Ribonuclease H from an Acidobacteriota bacterium poses a problem of mixed chemistry. The largely helical site considered here sets nonpolar side chains beside acidic and basic ones, so an antibody must cover greasy surface without stranding charges away from water. Every binding effect described here, like every structure, is computed rather than measured.

Target sequence: MMKVIAWIDGAARGNPGPAGYGVYMKKEGEIIEVSGFLGHTTNNVAEYAGLLDALTVAASEGAREVEIISDSELLVKQMLGIYRVKHPNLVPMHAEAKSLVRKFARFSIRHTLRAGNKDADRLANRAVDRGEGRLIERHHQDNVQS

Starting antibody Fv: VH: QVQLKQSDAELVKPGASVKISCKASGYDFISYQMHWVKQKPEQGLDWIGYIYTLINLIKYNEKFKDKVTLTADKSSSTASMHLNSLTSEDSAVYFCKRGPTRDAYWGQGTTLTVSS VL: DILMTQSHKFMSTSVGDRVSITCKASQDISDFLAWYQQKPGRSPKVLIYSATSRQTGVPDRFTGSGSGTDFTLTISNVQSEDLTDYFCQQDEGSTLTFGVGTKLELK

A model of the two together, with the target as the first chain:
């Protein structure tokens, strides 16, 4: 069945400060890039916004399997149930993420180092720099002939 | 406590536009989806769409995309639905509803009557 | 869109009885089904979410069952306040859809 892989990242200039998120998603034959400015908030809220939009887009694309890749150890361990979520601002976002996960036949999430998350990081920082709301862009990967 | 307070009933003429509002209190407004639902007598419930303010996502039921515009103002914690080009088919009770269903709260409803 | 069918618009019962209200989805929706109660002039109230999970504050006489395409709301020991309207709703698809409802009436 269709699988998507999504790298997510949040960026904040200050904690709290101007914040945004990025999603770099691979769907077979296509790259989907999502970014959004969040106004003034924390880095952890921005990370969760990235997660939520990645899961939302994956569901809209009809994905049956989703893999999320994040450089936030906290977010990854909270989604795996290893860490409890107690912060009032994160509780509802974590609950919504868990609800969205149930729509997929398979869900996985894993941690990566910052160097392995550069596309999502670029998108998150671009969102902060632009200061504009949600943007979604699509690119086909199969336009190259060899 | 979580409350969704909707604007008062409206009586309008065909061809006009109307804005129905839903003011949220008792929770973090941007962290939950806000859904809108139409109910006509004896015809059940129609889902209109939602706005998810946290990620600036608006989703419409295709049936309503040319009729309805959804907005939200996070400074006032208010979601709004603008209906254009009103006809008698738009006469209904309209509800705002916090999503997801597990965490749902409903507004009290706003009755819209379109009458010549 | 996923069509939700409640085959009985009306059902008659008596206080103290057990009644089952059915809902059928036009395609497999797993357990992405909710049951609502609505009293005249009031907004809907969630009774059951995820097909079988009872919402906080809902009496245990309300039970949800089923998965896939066939779902049932069972009310044991019917009370007078239960004589009202019940809707199913799916949220597996991108568009939420509702059944047209079943009105539970006094026999």
């Amino acid at each position: 069945m269709m699988k998507v892989i999504a790298w997510i990242d949040g960026a904040a200039r200050g904690n709290p400060g101007p914040a945004g998120y990025g999603v770099y998603m691979k769907k077979e034959g296509e790259i989907i890039e999502v970014s959004g400015f969040l106004g003034h908030t924390t880095n952890n809220v921005a990370e969760y916004a990235g997660l939520l939009d990645a899961l939302t887009v994956a569901a809209s694309e009809g994905a049956r399997e989703v893999e999320i890749i994040s450089d936030s150890e906290l977010l990854v361990k909270q989604m795996l149930g290893i860490y409890r979520v107690k912060h009032p601002n994160l509780v509802p976002m974590h609950a919504e993420a868990k609800s969205l996960v149930r729509k997929f036949a398979r869900f996985s999430i894993r941690h990566t180092l910052r160097a392995g998350n550069k596309d999502a990081d670029r998108l998150a920082n671009r969102a902060v720099d632009r200061g504009e709301g949600r943007l979604i862009e699509r690119h086909h990967q199969d336009n190259v002939q060899s | 406590q979580v409350q969704l307070k909707q604007s008062d009933a409206e009586l309008v003429k065909p061809g006009a536009s109307v804005k129905i509002s839903c003011k949220a209190s008792g929770y973090d407004f941007i962290s939950y989806q806000m859904h809108w639902v139409k109910q006509k007598p004896e015809q059940g419930l129609d889902w209109i769409g939602y706005i998810y303010t946290l990620i600036n996502l608006i989703k419409y039921n295709e049936k309503f995309k040319d009729k309805v515009t959804l907005t939200a103002d996070k400074s006032s914690s208010t979601a709004s639905m603008h209906l254009n080009s009103l006809t008698s088919e738009d006469s209904a009770v309209y509800f705002c509803k916090r999503g997801p269903t597990r965490d749902a709260y409903w507004g009290q409803g706003t009755t819209l009557t379109v009458s010549s | 869109d996923i069509l939700m069918t409640q085959s009985h618009k009306f059902m008659s019962t008596s206080v103290g009885d057990r009644v089952s209200i059915t809902c059928k989805a036009s395609q497999d929706i797993s357990d992405f089904l909710a049951w609502y109660q609505q009293k005249p002039g009031r907004s809907p109230k969630v009774l059951i979410y995820s097909a079988t999970s009872r919402q906080t504050g809902v009496p245990d006489r309300f039970t949800g069952s089923g998965s896939g395409t066939d779902f049932t709301l069972t009310i044991s020991n019917v009370q007078s306040e239960d004589l009202t309207d019940y809707f199913c709703q799916q949220d597996e698809g991108s568009t939420l859809t509702f059944g047209v409802g079943t009105k539970l009436e006094l026999k």

Residues are numbered sequentially along each chain, not by an antibody scheme. At the start, the heavy-chain CDR-H1 and CDR-H2 loops rest against target residues including Ala49, Leu52, Pro92 and Met93, while the light chain meets target Arg102 and Lys103. Each trial modifies the working design, meaning the best so far, and is compared with it.

## Trial 1: heavy-chain position 54

Predicted binding strength for the heavy-chain Leu54Phe variant is lower than for the working design. In CDR-H2, leucine lies against target Met93, whereas phenylalanine cannot be placed reliably. A rigid ring may fit poorly here, though no dependable contacts confirm this. Leucine stays.

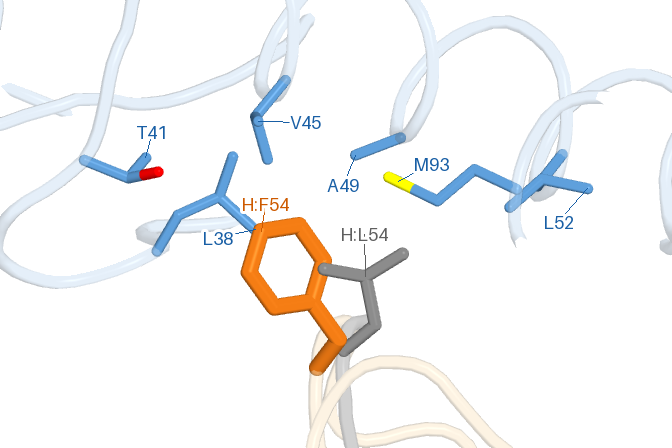
Heavy-chain Leu54Phe, with the old side chain in gray, the new one in orange and target residues including Leu38, Ala49 and Met93 in blue. Throughout, dashed lines are the polar contacts of just the one model drawn; only those that persist from model to model count as bonds in the text.

## Trial 2: heavy-chain position 102

Heavy-chain Arg102Tyr is predicted to be an improvement. This CDR-H3 arginine has no stable partner, while tyrosine grazes target Ala95, Glu96 and Ser99. Elsewhere, heavy-chain Leu57 loses contact with target Thr56. Such light contacts hardly explain the gain, although removing an unpaired charge may help. Tyr102 joins the working design.

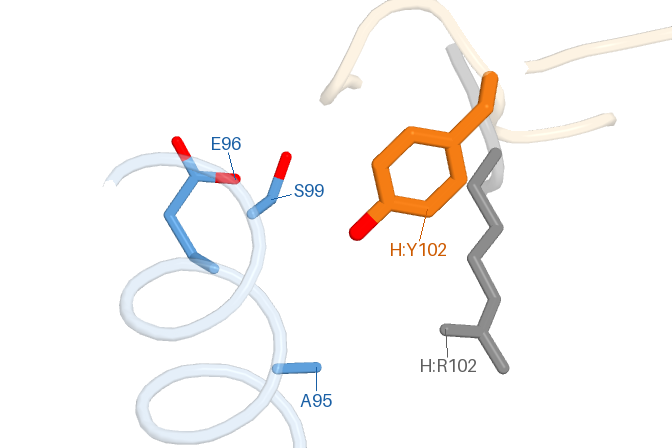
Heavy-chain Arg102Tyr with target Ala95, Glu96 and Ser99.

## Trial 3: heavy-chain position 57

Our model suggests that heavy-chain Leu57Gln hinders recognition of the target. The CDR-H2 leucine sits against target Arg134, but glutamine only brushes that residue and Thr56. Arginine has a hydrocarbon stem beneath its charged tip, which may explain a preference for a nonpolar neighbor. Leucine is retained.

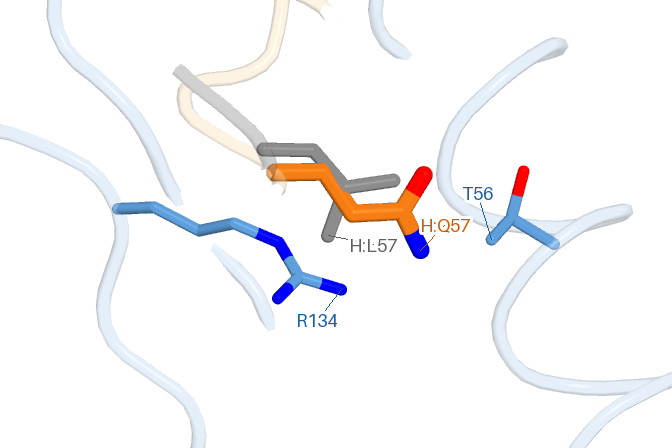
Heavy-chain Leu57Gln with target Thr56 and Arg134.

## Trial 4: heavy-chain position 100

Computed binding strength for the heavy-chain Pro100Tyr variant falls below that of the working design. The CDR-H3 proline skims target Glu96, while tyrosine settles against target Leu100. Heavy-chain Tyr102 also closes on target Ser99, and light-chain Glu92 gains a salt bridge to target Arg64.

However, heavy-chain Gln33 loses its hydrogen bond to target Glu96, and heavy-chain Ile55 leaves target Ala49. The rearrangement apparently costs more than the new contacts repay, so proline stays.

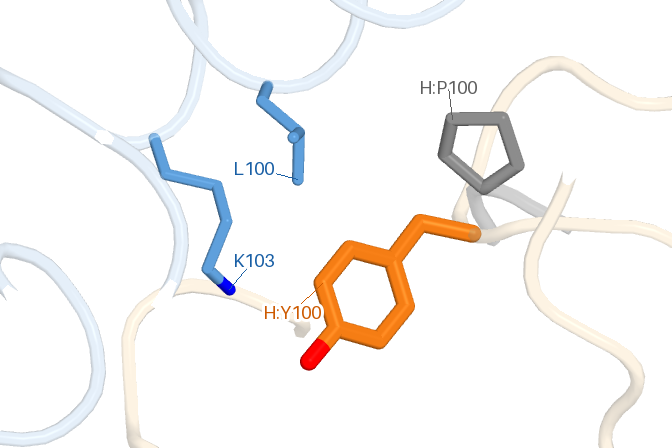
Heavy-chain Pro100Tyr with target Leu100 and Lys103, the old binder superimposed on the new pose.

## Trial 5: heavy-chain position 31

Heavy-chain Ser31Phe is likely an improvement, according to the prediction. The small CDR-H1 serine contacts target Pro92, whereas phenylalanine reaches Val45, Asn89 and Met93. Heavy-chain Leu54 also trades target Ala49 for Leu38. The ring probably helps by shielding nonpolar side chains from two helical segments at once. Phe31 is carried forward.

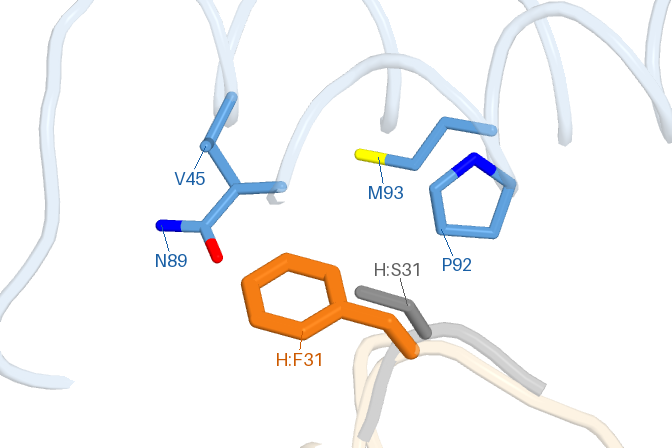
Heavy-chain Ser31Phe with target Val45, Asn89, Pro92 and Met93.

## Trial 6: light-chain position 91

Our model suggests that light-chain Asp91Tyr has little effect on recognition of the target. Both residues hydrogen-bond to target Lys103 through the CDR-L3 backbone. Such a bond needs no particular side chain, and the ring adds no new contact, which may account for the tie. Aspartate remains.

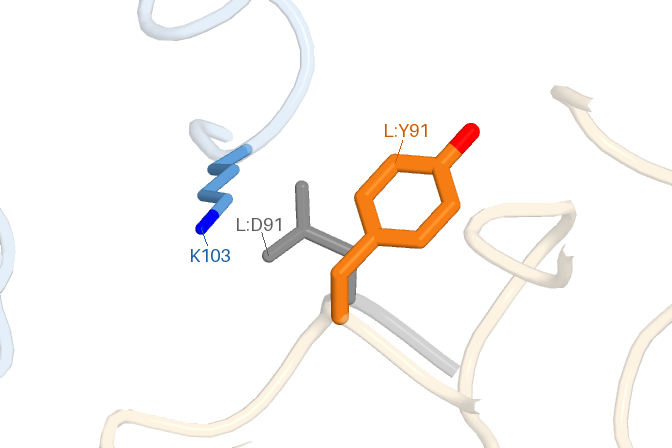
Light-chain Asp91Tyr with target Lys103.

## Trial 7: heavy-chain position 54

Predicted binding strength for the heavy-chain Leu54Tyr variant is far lower than for the working design. Leucine now nestles against target Leu38 and Met93, but tyrosine finds no well-defined placement. Together with the phenylalanine result, this hints that the spot has too little room for an aromatic ring. The substitution is dropped.

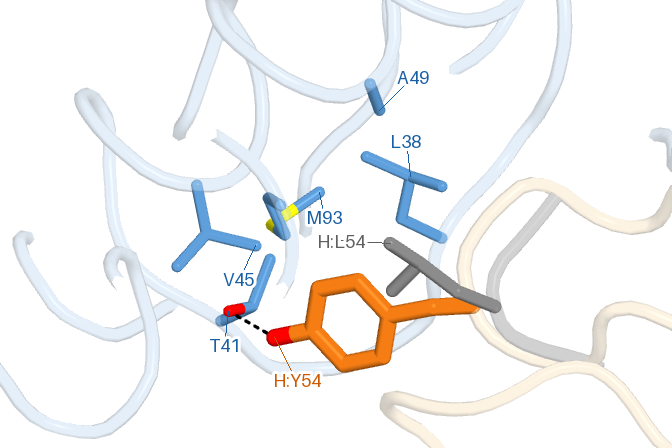
Heavy-chain Leu54Tyr with target Leu38, Thr41, Val45, Ala49 and Met93.

## Trial 8: heavy-chain position 54 and light-chain position 30

Heavy-chain Leu54Val + light-chain Ser30Lys is expected to be an improvement. The shorter valine keeps target Met93 but gives up Leu38. Next door, heavy-chain Ile55 leaves target Tyr21, and heavy-chain Asn56 gains a hydrogen bond to the backbone of target Phe37.

In CDR-L1, where serine has no lasting contact, lysine donates a hydrogen bond to the backbone of target Lys103, despite approaching the like charge of target Arg64. Either new bond could contribute, but neither substitution is tested alone, so the credit cannot be divided. Both are kept.

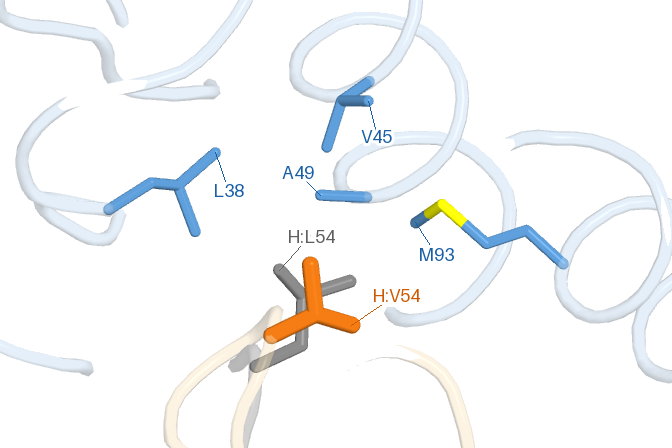
Heavy-chain Leu54Val with target Leu38, Val45, Ala49 and Met93.

## Trial 9: light-chain position 30

Our model suggests that light-chain Lys30Arg leaves recognition about the same. Arginine preserves the bond to the backbone of target Lys103, leans against that residue and adds a bond to the backbone of target Arg102. Like lysine, it sits near target Arg64. The extra contacts bring no evident benefit, perhaps because polar groups must shed water to make them. Lysine stays.

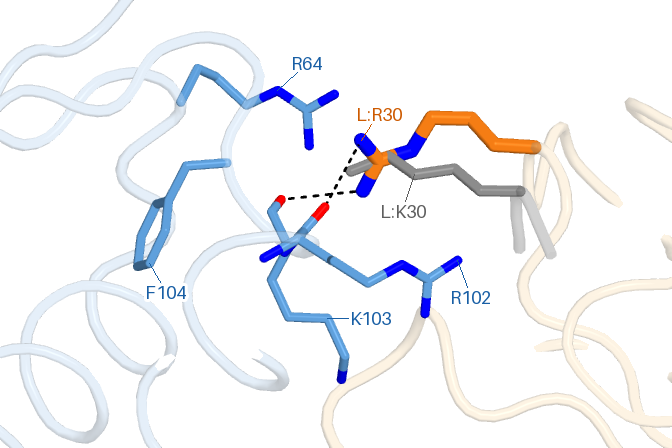
Light-chain Lys30Arg with target Arg64, Arg102, Lys103 and Phe104.

## Trial 10: light-chain position 91

Modelled binding strength for the light-chain Asp91Phe variant is lower than for the working design. The backbone hydrogen bond to target Lys103 survives, but heavy-chain Leu57 loses its contact with target Arg134, possibly through a shift in docking. The local contacts do not explain why tyrosine is tolerated, albeit in an earlier design, and phenylalanine is not. Aspartate is retained.

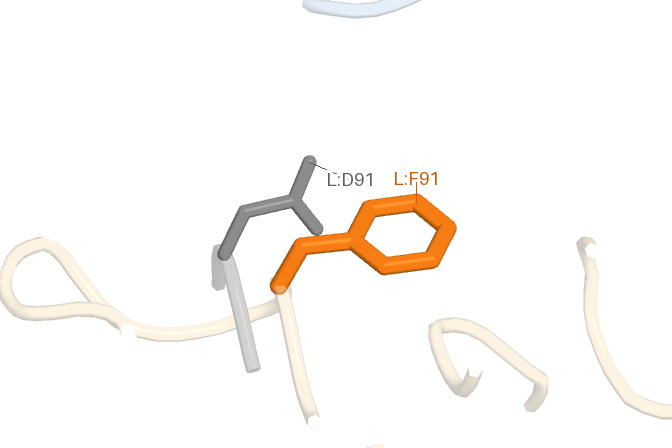
Light-chain Asp91Phe, with no target residue near enough to be drawn.

## Trial 11: light-chain position 93

Light-chain Gly93Thr is predicted to be a wash. At this CDR-L3 position, glycine and threonine both make only glancing contact with target Lys103, so the added atoms seem to find nothing useful to do. The working design keeps glycine.

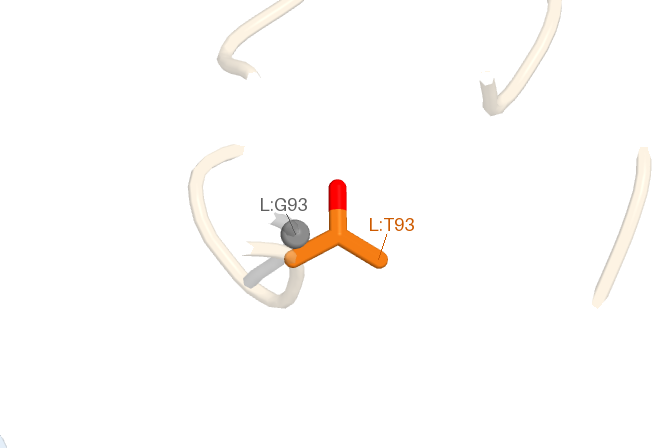
Light-chain Gly93Thr, with no target residue within drawing distance.

## Trial 12: light-chain position 92

Our model suggests that light-chain Glu92Phe enhances recognition of the target. The CDR-L3 glutamate scarcely reaches target Lys103 despite their opposite charges, while phenylalanine rests against it, plausibly along the lysine's hydrocarbon stem. Light-chain Lys30 also exchanges its bond to the backbone of target Lys103 for bonds to the backbones of Arg102 and Phe104. Both effects may contribute, and Phe92 is adopted.

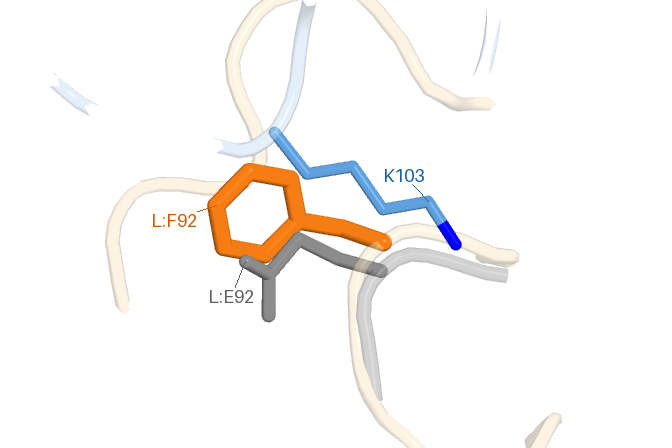
Light-chain Glu92Phe with target Lys103.

## Trial 13: heavy-chain position 54

Predicted binding strength for the heavy-chain Val54Trp variant is far below that of the working design. Tryptophan contacts target Leu38 and Ala49 in place of Met93, and heavy-chain Ile55 moves from target Ala49 to Tyr21. Two bonds to the target backbone disappear: heavy-chain Asn56 to Phe37, and light-chain Lys30 to Phe104. The bulky ring seems to force the interface out of register. Valine stays.

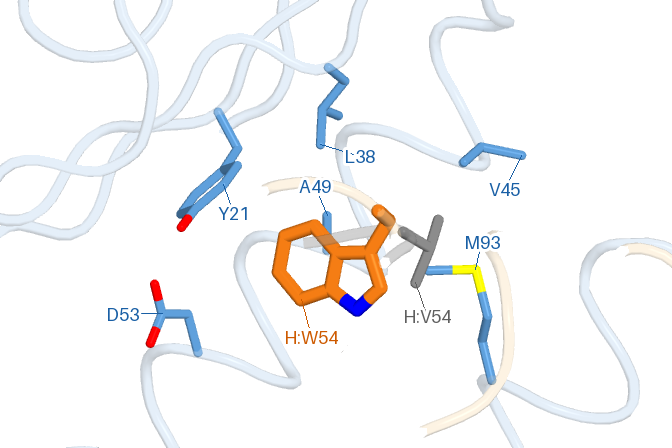
Heavy-chain Val54Trp with target residues including Tyr21, Leu38, Ala49 and Met93.

## Trial 14: heavy-chain position 100

Heavy-chain Pro100Trp is likely a wash, by the computed comparison. Tryptophan makes fuller contact with target Glu96 than proline does, but covering an acidic residue may offer little reward. Since this larger ring is tolerated, size alone cannot explain the setback with tyrosine. Proline remains.

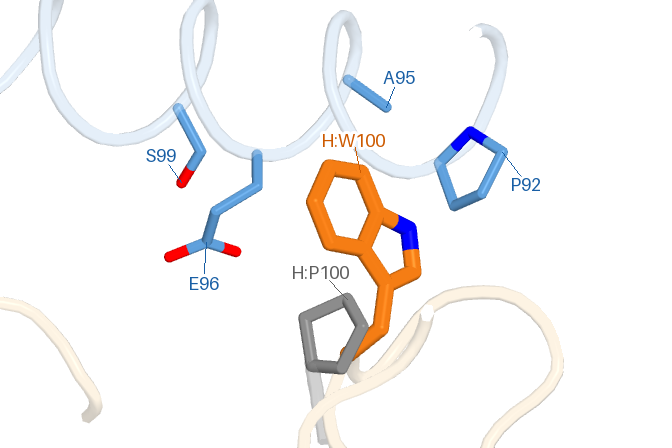
Heavy-chain Pro100Trp with target Pro92, Ala95, Glu96 and Ser99.

## The resulting design and what the predictions favor

The best design overall carries heavy-chain Ser31Phe + Leu54Val + Arg102Tyr and light-chain Ser30Lys + Glu92Phe. It is predicted to bind far better than the starting antibody, and its interface is modelled with confidence.

Final sequence: VH: QVQLKQSDAELVKPGASVKISCKASGYDFIFYQMHWVKQKPEQGLDWIGYIYTVINLIKYNEKFKDKVTLTADKSSSTASMHLNSLTSEDSAVYFCKRGPTYDAYWGQGTTLTVSS VL: DILMTQSHKFMSTSVGDRVSITCKASQDIKDFLAWYQQKPGRSPKVLIYSATSRQTGVPDRFTGSGSGTDFTLTISNVQSEDLTDYFCQQDFGSTLTFGVGTKLELK

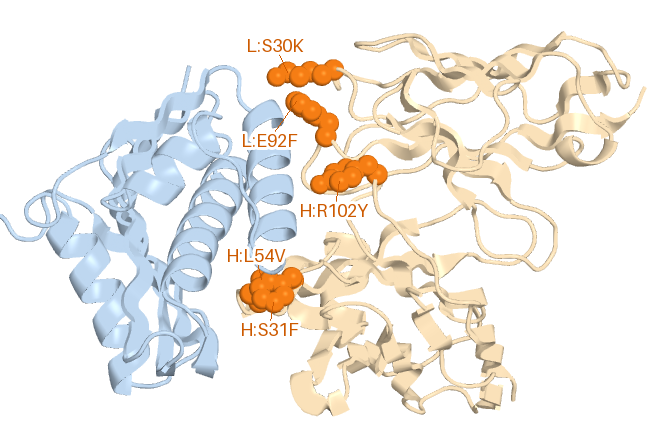
The whole final complex, with the target in pale blue, the binder in pale orange and side chains that differ from the start as orange spheres.

On the target's nonpolar surface, the predictions favor an aromatic ring at heavy-chain position 31, covering target Val45, Asn89, Pro92 and Met93. They favor aliphatic side chains at heavy-chain positions 54 and 57, the first against target Met93 and the second against Thr56 and Arg134. Heavy-chain Tyr32, Tyr52 and Ile55 complete the packing, and Gln33 and Asn56 supply hydrogen bonds, though none of these is varied. Tyrosine is preferred to arginine at heavy-chain position 102, despite making little contact.

Around target Arg102 and Lys103, the favored design combines aromatic packing from light-chain Phe32 and Phe92 with a salt bridge from light-chain Asp31 and a backbone bond from light-chain Asp91. A long hydrogen-bond donor at light-chain position 30, either lysine or arginine, reaches the target backbone.

The predictions argue most strongly against aromatic rings at heavy-chain position 54. They also disfavor heavy-chain Gln57 and Tyr100 and light-chain Phe91, each of which loosens contacts that the interface already has.